# Substitutions in a minibinder against a DUF4136 protein

The target is a DUF4136 domain-containing protein from Sulfitobacter sp. JL08.

Target sequence: MLLCLSFMFAFQNEAQAAEPSVVLPSGFVPDTSNEPPDHEFFVKDINRFGHQVIFSADRHRFSEQLFKKMTQLVKKHGERVIAPAVAGVLSADIQNIKDYIGEPKGSMQVVAHETKPYVGDLPSNLCEGFSWKAQYSNPNDQPEEVVYTAYGVTVECIFLSDDMMWSTTASIIENVFRAHGDSLSEDFENTASKILATLSY

Starting binder: MKKFFFFNPRSFYSSKYLLRLILYLEAFVDFLENGGDPEKFSEIIKKMEKQLDEFFKNTSEEEIKKLVEEKKKK

Co-folded model of the target and the binder:
Amino acid sequence: MLLCLSFMFAFQNEAQAAEPSVVLPSGFVPDTSNEPPDHEFFVKDINRFGHQVIFSADRHRFSEQLFKKMTQLVKKHGERVIAPAVAGVLSADIQNIKDYIGEPKGSMQVVAHETKPYVGDLPSNLCEGFSWKAQYSNPNDQPEEVVYTAYGVTVECIFLSDDMMWSTTASIIENVFRAHGDSLSEDFENTASKILATLSY
Amino acid sequence: MKKFFFFNPRSFYSSKYLLRLILYLEAFVDFLENGGDPEKFSEIIKKMEKQLDEFFKNTSEEEIKKLVEEKKKK
């Protein structure tokens, strides 16, 4: 019995090392080697050559002062007044992200993006999303084995609860490498959207 | 195994976007506390976008990270 309990505790600790803020399909494992503690990063390897699906999220708890003031404004004006205005802030933030990711970043740049309304367990007026595609500007200047296309679905949400205010920016990303005849998973955007639909706070 | 750089739009701009979001929400709160009409806040966002764009052009990543940490401590 004691050996079984020690074995169970070891497996239990590994299973409880990081709980994702979404319900991930099987095969995703945490990869915390270079991530700050407030960043979620989970990887599912499709093959041994770098073709991966990634779940990435960043969470931020707003200050107690901002939380209290926002809570007071919701009490004063009502959620029907406050929620659309917060959605406007979120849309402006998402648009700024889209504008900046359209600029080249090293050898890669976003070459397409499209607004994707969030459809999931959270209220849709507290979340906004987009899909995107990034690729190398000059793929023939790179070794073939490192050239890939990244496809992503990203959502940003703002949460206000009874005791805190949070933001989350969460993404599902598939990196598709050129050298091995890899292709984007069939139904990627629908699968990504279904995973992100389970986002919790 | 070879470690590849994985493109993540948030990772390129995380401190900048977080600071921008915090500043928008703070401005929203201040605007309403001073009797502003919530329907007119989009005009304030447009002004702030121009000001913040100029600020970020003239401000280092390290200074932006410092400001984010200061905002977290309030």

All structures and outcomes here are computed, not measured, and each effect comes from comparing predicted interfaces.

## 1. L25F

What happens when L25F puts an aromatic ring in the binder's second helix?

Prediction: The candidate ranks about the same, so the starting design remains the current lead. Leucine already sits among the target's hydrophobic F62, L66, V89, I158 and M165. Phenylalanine also reaches M70 and V86, suggesting that this pocket has room for a ring but does not need one.

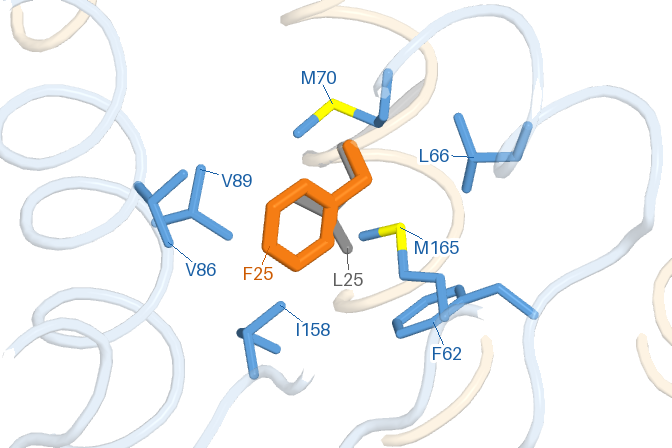
L25F among target F62, L66, M70 and V89, with the old side chain gray, the new one orange and target residues blue. Only one of the repeated predictions is pictured each time, with dashes for its possible hydrogen bonds; the text counts only contacts that most of the models share.

## 2. Y17F

Does it matter if Y17F removes a hydroxyl from the same helix?

Prediction: The substitution is predicted to improve binding and becomes part of the current lead. Tyrosine rests against target Y100, whereas phenylalanine meets N96 and I97 as well. Without the hydroxyl, the ring probably settles more closely against this target helix.

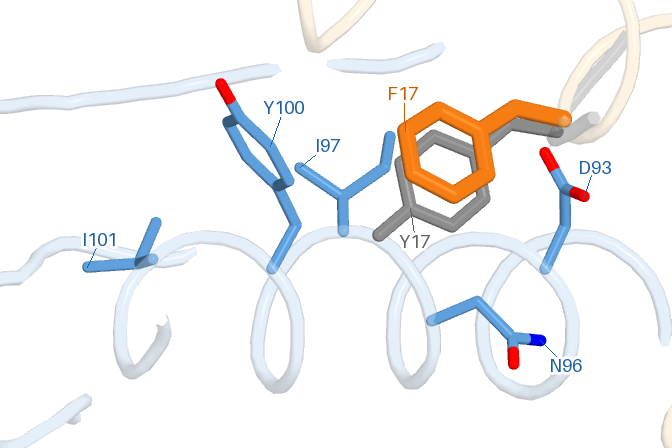
Y17F beside target N96, I97 and Y100.

## 3. K72Q

How does K72Q, which removes a positive charge from the fourth helix, fare?

Prediction: Little changes in the ranking, and K72 stays. Lysine lies against target H60, while the shorter glutamine only grazes H60 and R61. That contact appears to contribute little.

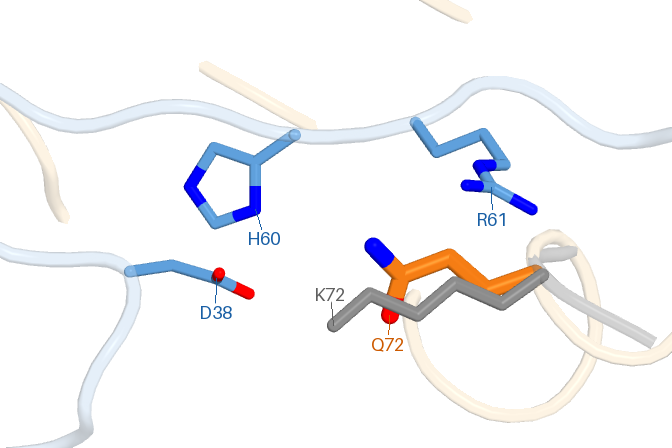
K72Q near target D38, H60 and R61.

## 4. P38F

What does P38F do in the binder's third helix?

Prediction: The modelled interface deteriorates, and the candidate is set aside. Proline touches target V81. Phenylalanine adds R80 and P84, but the binder shifts and its F17 loses target I97. The ring may be too bulky to fit here without disturbing contacts elsewhere.

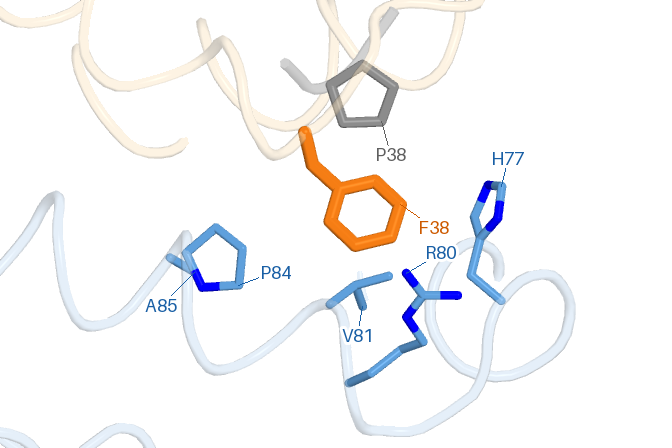
P38F beside target R80, V81 and P84.

## 5. T59S

Does trimming a methyl group from a binder loop with T59S have an effect?

Prediction: The calculation has no clear preference, so the current lead stands. Neither threonine nor serine makes a lasting contact with the target, which probably explains the indifference.

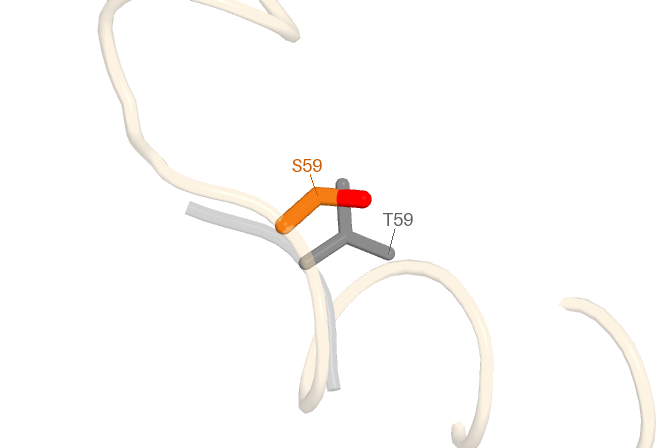
T59S, with no target residue close enough to draw.

## 6. P9A/R10S/Y13E

What follows from changing the first helix with P9A/R10S/Y13E?

Prediction: The candidate ranks level with the current lead and is not kept. Alanine gives up proline's contacts with target F41, I54, S56 and I173. Serine loses arginine's hydrogen bond to the target's N34 backbone. In the shifted pose, binder position 13 moves from target T169 to Y100, placing the glutamate near the like-charged E103. The contacts do not explain why this costs so little.

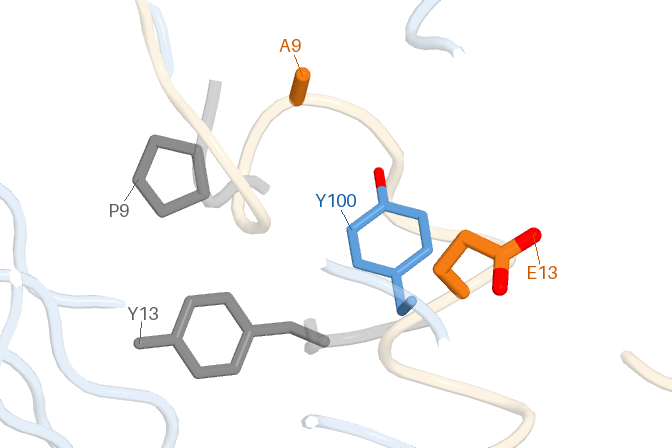
Y13E and P9A with target Y100, the old binder laid onto the new pose.

## 7. F5W/F7G/L21H

How does the binder respond to F5W/F7G/L21H, in its opening loop and second helix?

Prediction: It ranks far worse, and the current lead is retained. Glycine loses the contacts of binder F7 with target K105, W132, Y136, A150 and I173. As the pose shifts, binder position 5 trades target Y148 and F177 for F41 and I54. Histidine gives up leucine's contact with target F62 but hydrogen-bonds to D93 and E156. Losing the F7 ring is a plausible cause, though no substitution is isolated.

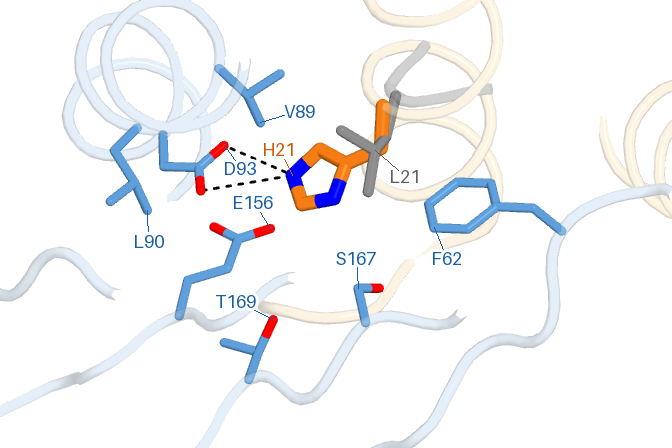
L21H among target F62, V89, D93 and E156.

## 8. R10S/Y13E/K74E

What if R10S/Y13E/K74E makes the binder more negative?

Prediction: The ranking hardly moves, and nothing is carried forward. The pose shifts, with serine losing arginine's contacts with target N34, P36 and H39, and binder E13 lying against target Y100 near E103. Binder position 74 only skims target S63 and E64 with either charge, so its charge seems unimportant.

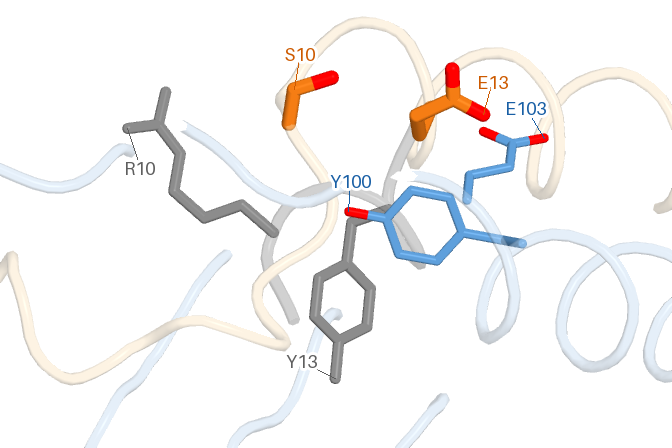
Y13E and R10S with target Y100 and E103, the old binder laid onto the new pose.

## 9. F6P/P38V/K74Q

How does F6P/P38V/K74Q, spanning the opening loop, third helix and C-terminus, compare?

Prediction: This candidate is favored by the calculation and becomes the current lead, with Y17F retained. Binder position 6 moves from target Q52 to Y148, and the neighboring binder F7 gains target M108. Valine preserves the contact with target V81. Where lysine only brushed the surface, glutamine rests on target Q65, and their backbones share a hydrogen bond. Proline may steady the loop while glutamine secures the tail, but their contributions cannot be separated.

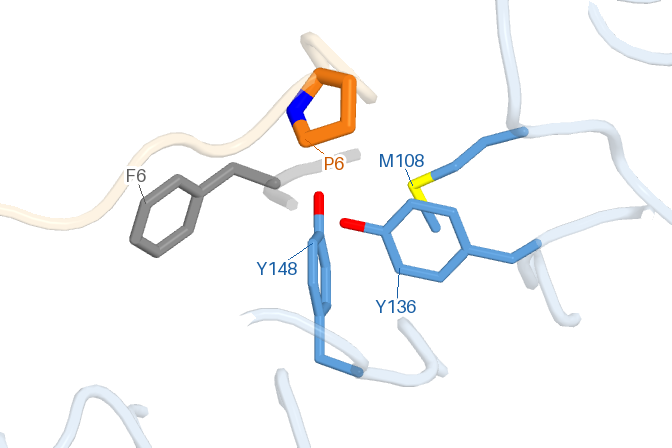
F6P with target M108, Y136 and Y148, the old binder laid onto the new pose.

## 10. F28I

What is the effect of F28I, which swaps a second-helix ring for a branched chain?

Prediction: It is predicted to impair binding, so F28 stays. Phenylalanine reaches target M70, I82, A85 and V86, while isoleucine meets only A85 and V89. Both are hydrophobic, but the shorter side chain probably leaves this space between target helices underfilled.

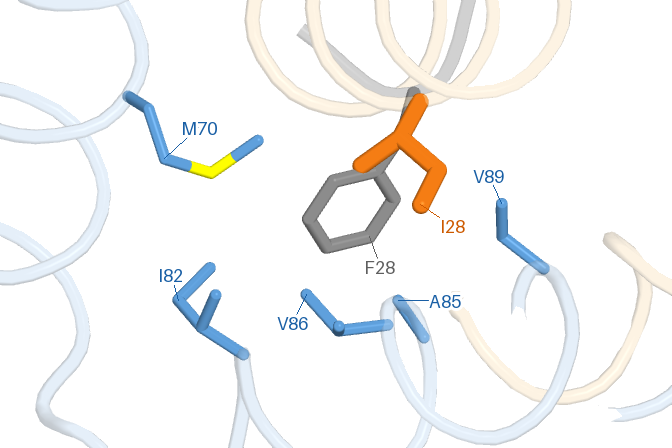
F28I among target M70, I82, A85, V86 and V89.

## 11. K16Y/L18F/I45V

Where does K16Y/L18F/I45V, in the second and third helices, rank?

Prediction: It roughly ties with the current lead and is not adopted. In a shifted pose, phenylalanine extends leucine's contact with target H60 to F62 and S167. Tyrosine loses lysine's contact with target Y100, however, and valine has a looser hold on target V89 than isoleucine. Gains and losses may cancel.

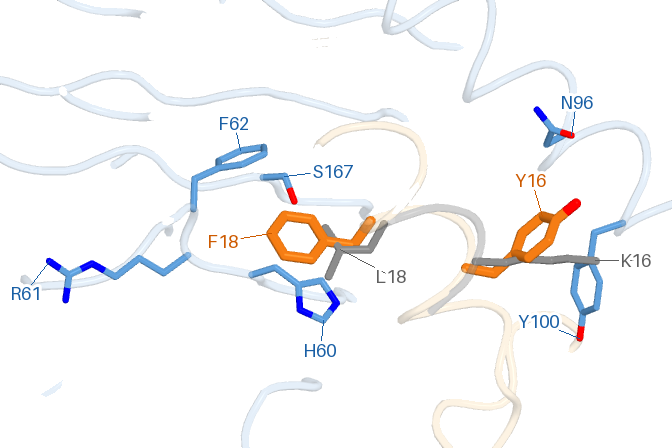
L18F and K16Y with target H60, F62, N96 and Y100.

## 12. F12Y/L18H/K50P

What comes of F12Y/L18H/K50P, spread over the first three helices?

Prediction: The modelled interface is about as good as before, and the current lead holds. Binder F12 nestles among target I97, I101, W132 and T154, whereas tyrosine makes only glancing contacts. Histidine keeps leucine's contact with target H60 and adds a hydrogen bond to D58, perhaps compensating. Binder position 50 has no stable target contact either way.

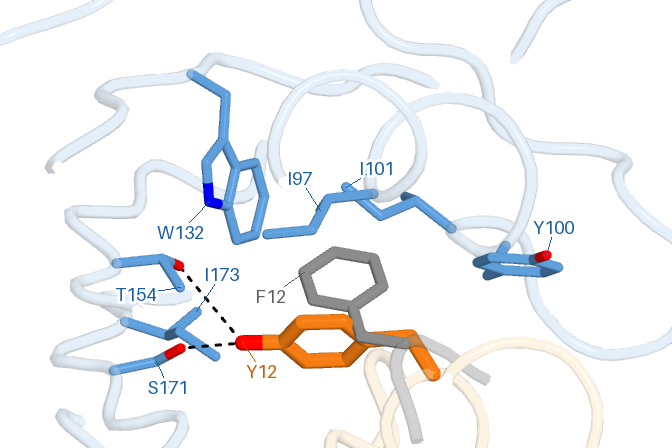
F12Y among target I97, I101, W132 and T154.

## 13. K3R

Does K3R, which keeps the positive charge in the opening loop, alter the result?

Prediction: Expected binding is essentially unchanged, so K3 remains. Lysine lies against target F177, while arginine touches V43 and forms a salt bridge with D45. The new charge pair may simply make up for the lost packing.

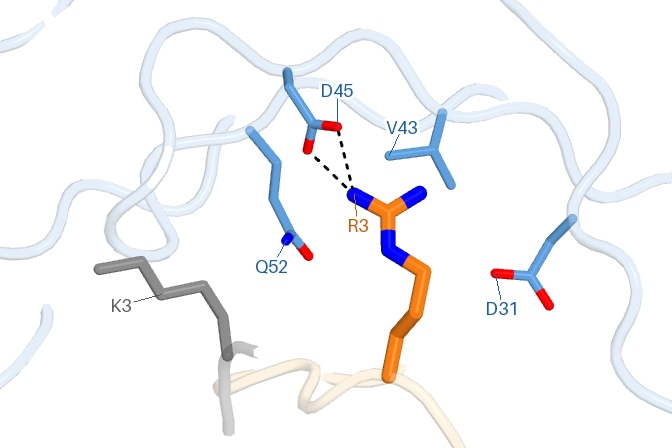
K3R with target V43 and D45, the old binder laid onto the new pose.

## 14. F12M

What happens when F12M replaces a first-helix ring with a flexible chain?

Prediction: The two designs rank alike, and F12 is kept. Methionine meets the same target residues, I97, I101, W132 and T154. This pocket seems to accept hydrophobic bulk whether or not it is aromatic.

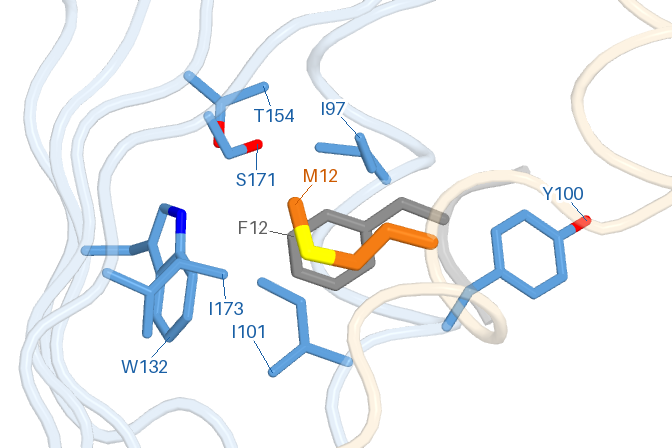
F12M among target I97, I101, W132 and T154.

## 15. F7Y/L25F/F28Y

How does enlarging interface side chains with F7Y/L25F/F28Y turn out?

Prediction: The candidate is strongly disfavored by the calculation and is dropped. Binder Y7 loses the backbone hydrogen bond to target Y148. Binder F25 spreads to target M70 and A85, while binder position 28 leaves target I82 and V86 and hydrogen-bonds to the V81 backbone. The pose shifts, and binder F12 loses target I101 and W132. L25F alone was neutral in the starting design, so the new hydroxyls or crowding between neighboring rings may be responsible.

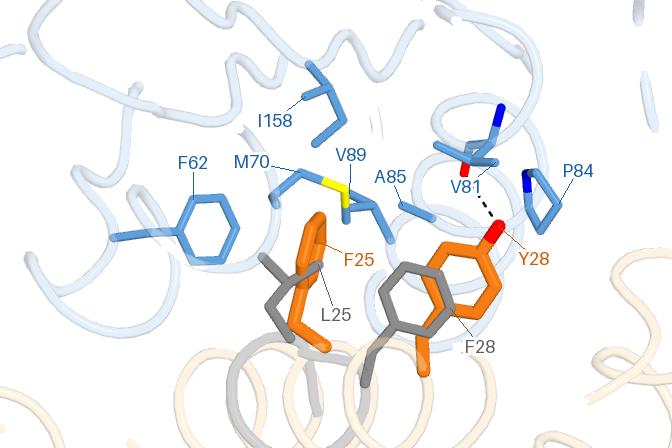
L25F and F28Y with target F62, M70, V81 and A85.

## 16. F17H

What does a polar ring, introduced by F17H, do in the second helix?

Prediction: There is no clear change in rank, and F17 stays. Histidine keeps target I97 but exchanges contacts with N96 and Y100 for hydrogen bonds to D93 and E156. These acidic partners probably make its polarity acceptable.

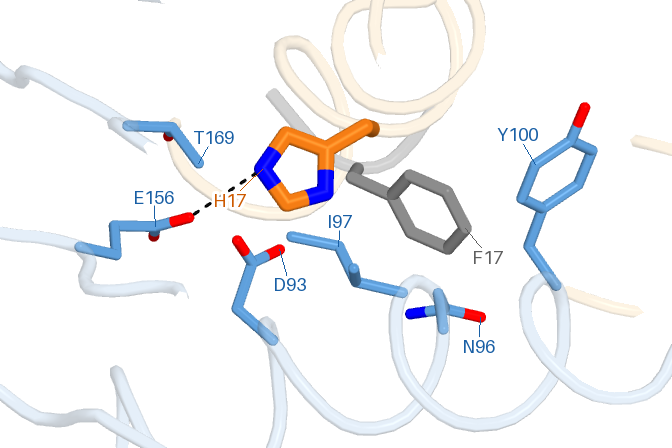
F17H with target D93, I97, Y100 and E156.

## 17. F7Y

How does the opening-loop substitution F7Y fare alone?

Prediction: It ranks about even with the current lead and is not retained. Tyrosine stays on target W132 but swaps M108, V110 and A134 for K105, Y136 and A150, and the backbone bond to target Y148 disappears. This tolerance suggests that candidate 15 suffers from F28Y or from the combination.

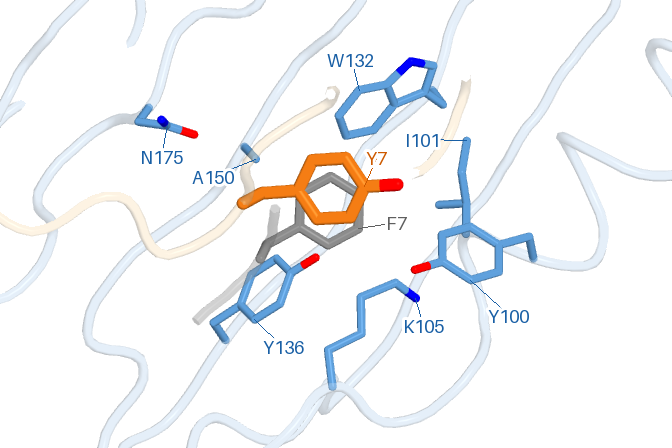
F7Y with target K105, W132, Y136 and A150.

## 18. F7W/P9L/F17Y

What results from F7W/P9L/F17Y, across the opening loop and first two helices?

Prediction: The modelled interface deteriorates, leaving the current lead in place. Tryptophan keeps target M108 and W132 but loses V110, A134 and the bond to Y148. Leucine touches target F41 where proline met I173, and tyrosine loses target I97. Reversing the favorable Y17F probably contributes, although the other substitutions may too.

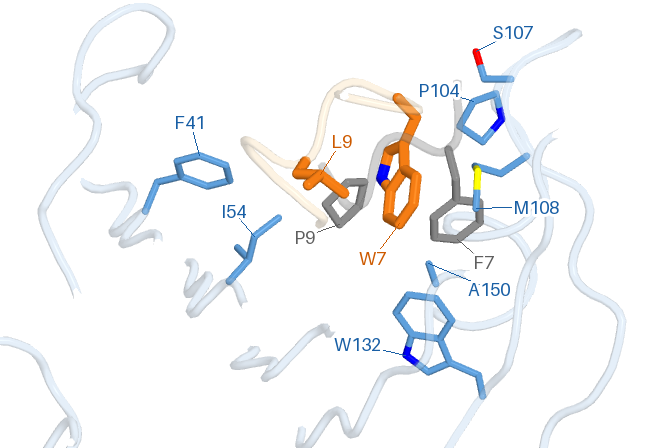
F7W and P9L with target F41, M108 and W132.

## What the predictions favor

The best design overall is candidate 9, which carries F6P/Y17F/P38V/K74Q and ranks better than the start, with a confidently predicted interface.

Final binder: MKKFFPFNPRSFYSSKFLLRLILYLEAFVDFLENGGDVEKFSEIIKKMEKQLDEFFKNTSEEEIKKLVEEKKKQ

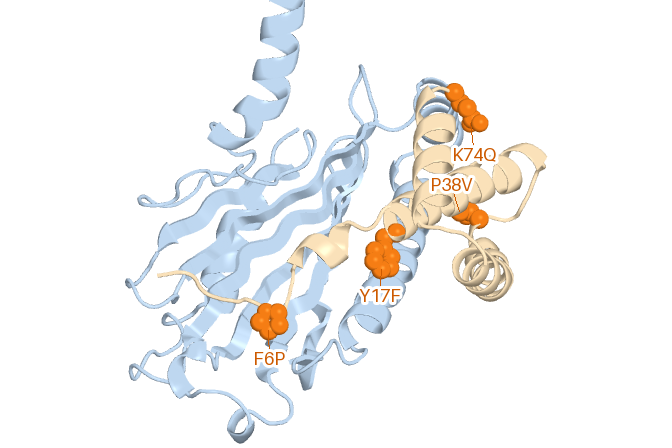
The final complex, with the target pale blue, the binder pale orange and the side chains changed by F6P/Y17F/P38V/K74Q as orange spheres.

The predictions favor a hydrophobic face on the binder's second helix. Its L21, I22 and L25 gather around target F62, its F28 fits against target M70, I82 and V86, and its E33 forms a salt bridge with target K69. Binder position 28 does best with phenylalanine among the residues tried. Position 17 prefers phenylalanine to tyrosine and tolerates histidine, while position 25 accepts leucine or phenylalanine.

Nearer the binder's N-terminus, position 7 suits phenylalanine or tyrosine against target W132, and position 12 suits phenylalanine or methionine. Binder P6, V38 and Q74 are favored as a set.

The calculations argue against a bulky ring at binder position 38 and the shorter isoleucine at 28. The largest predicted losses come from F5W/F7G/L21H and F7Y/L25F/F28Y, both of which gain hydrogen bonds while disrupting hydrophobic packing and shifting the pose.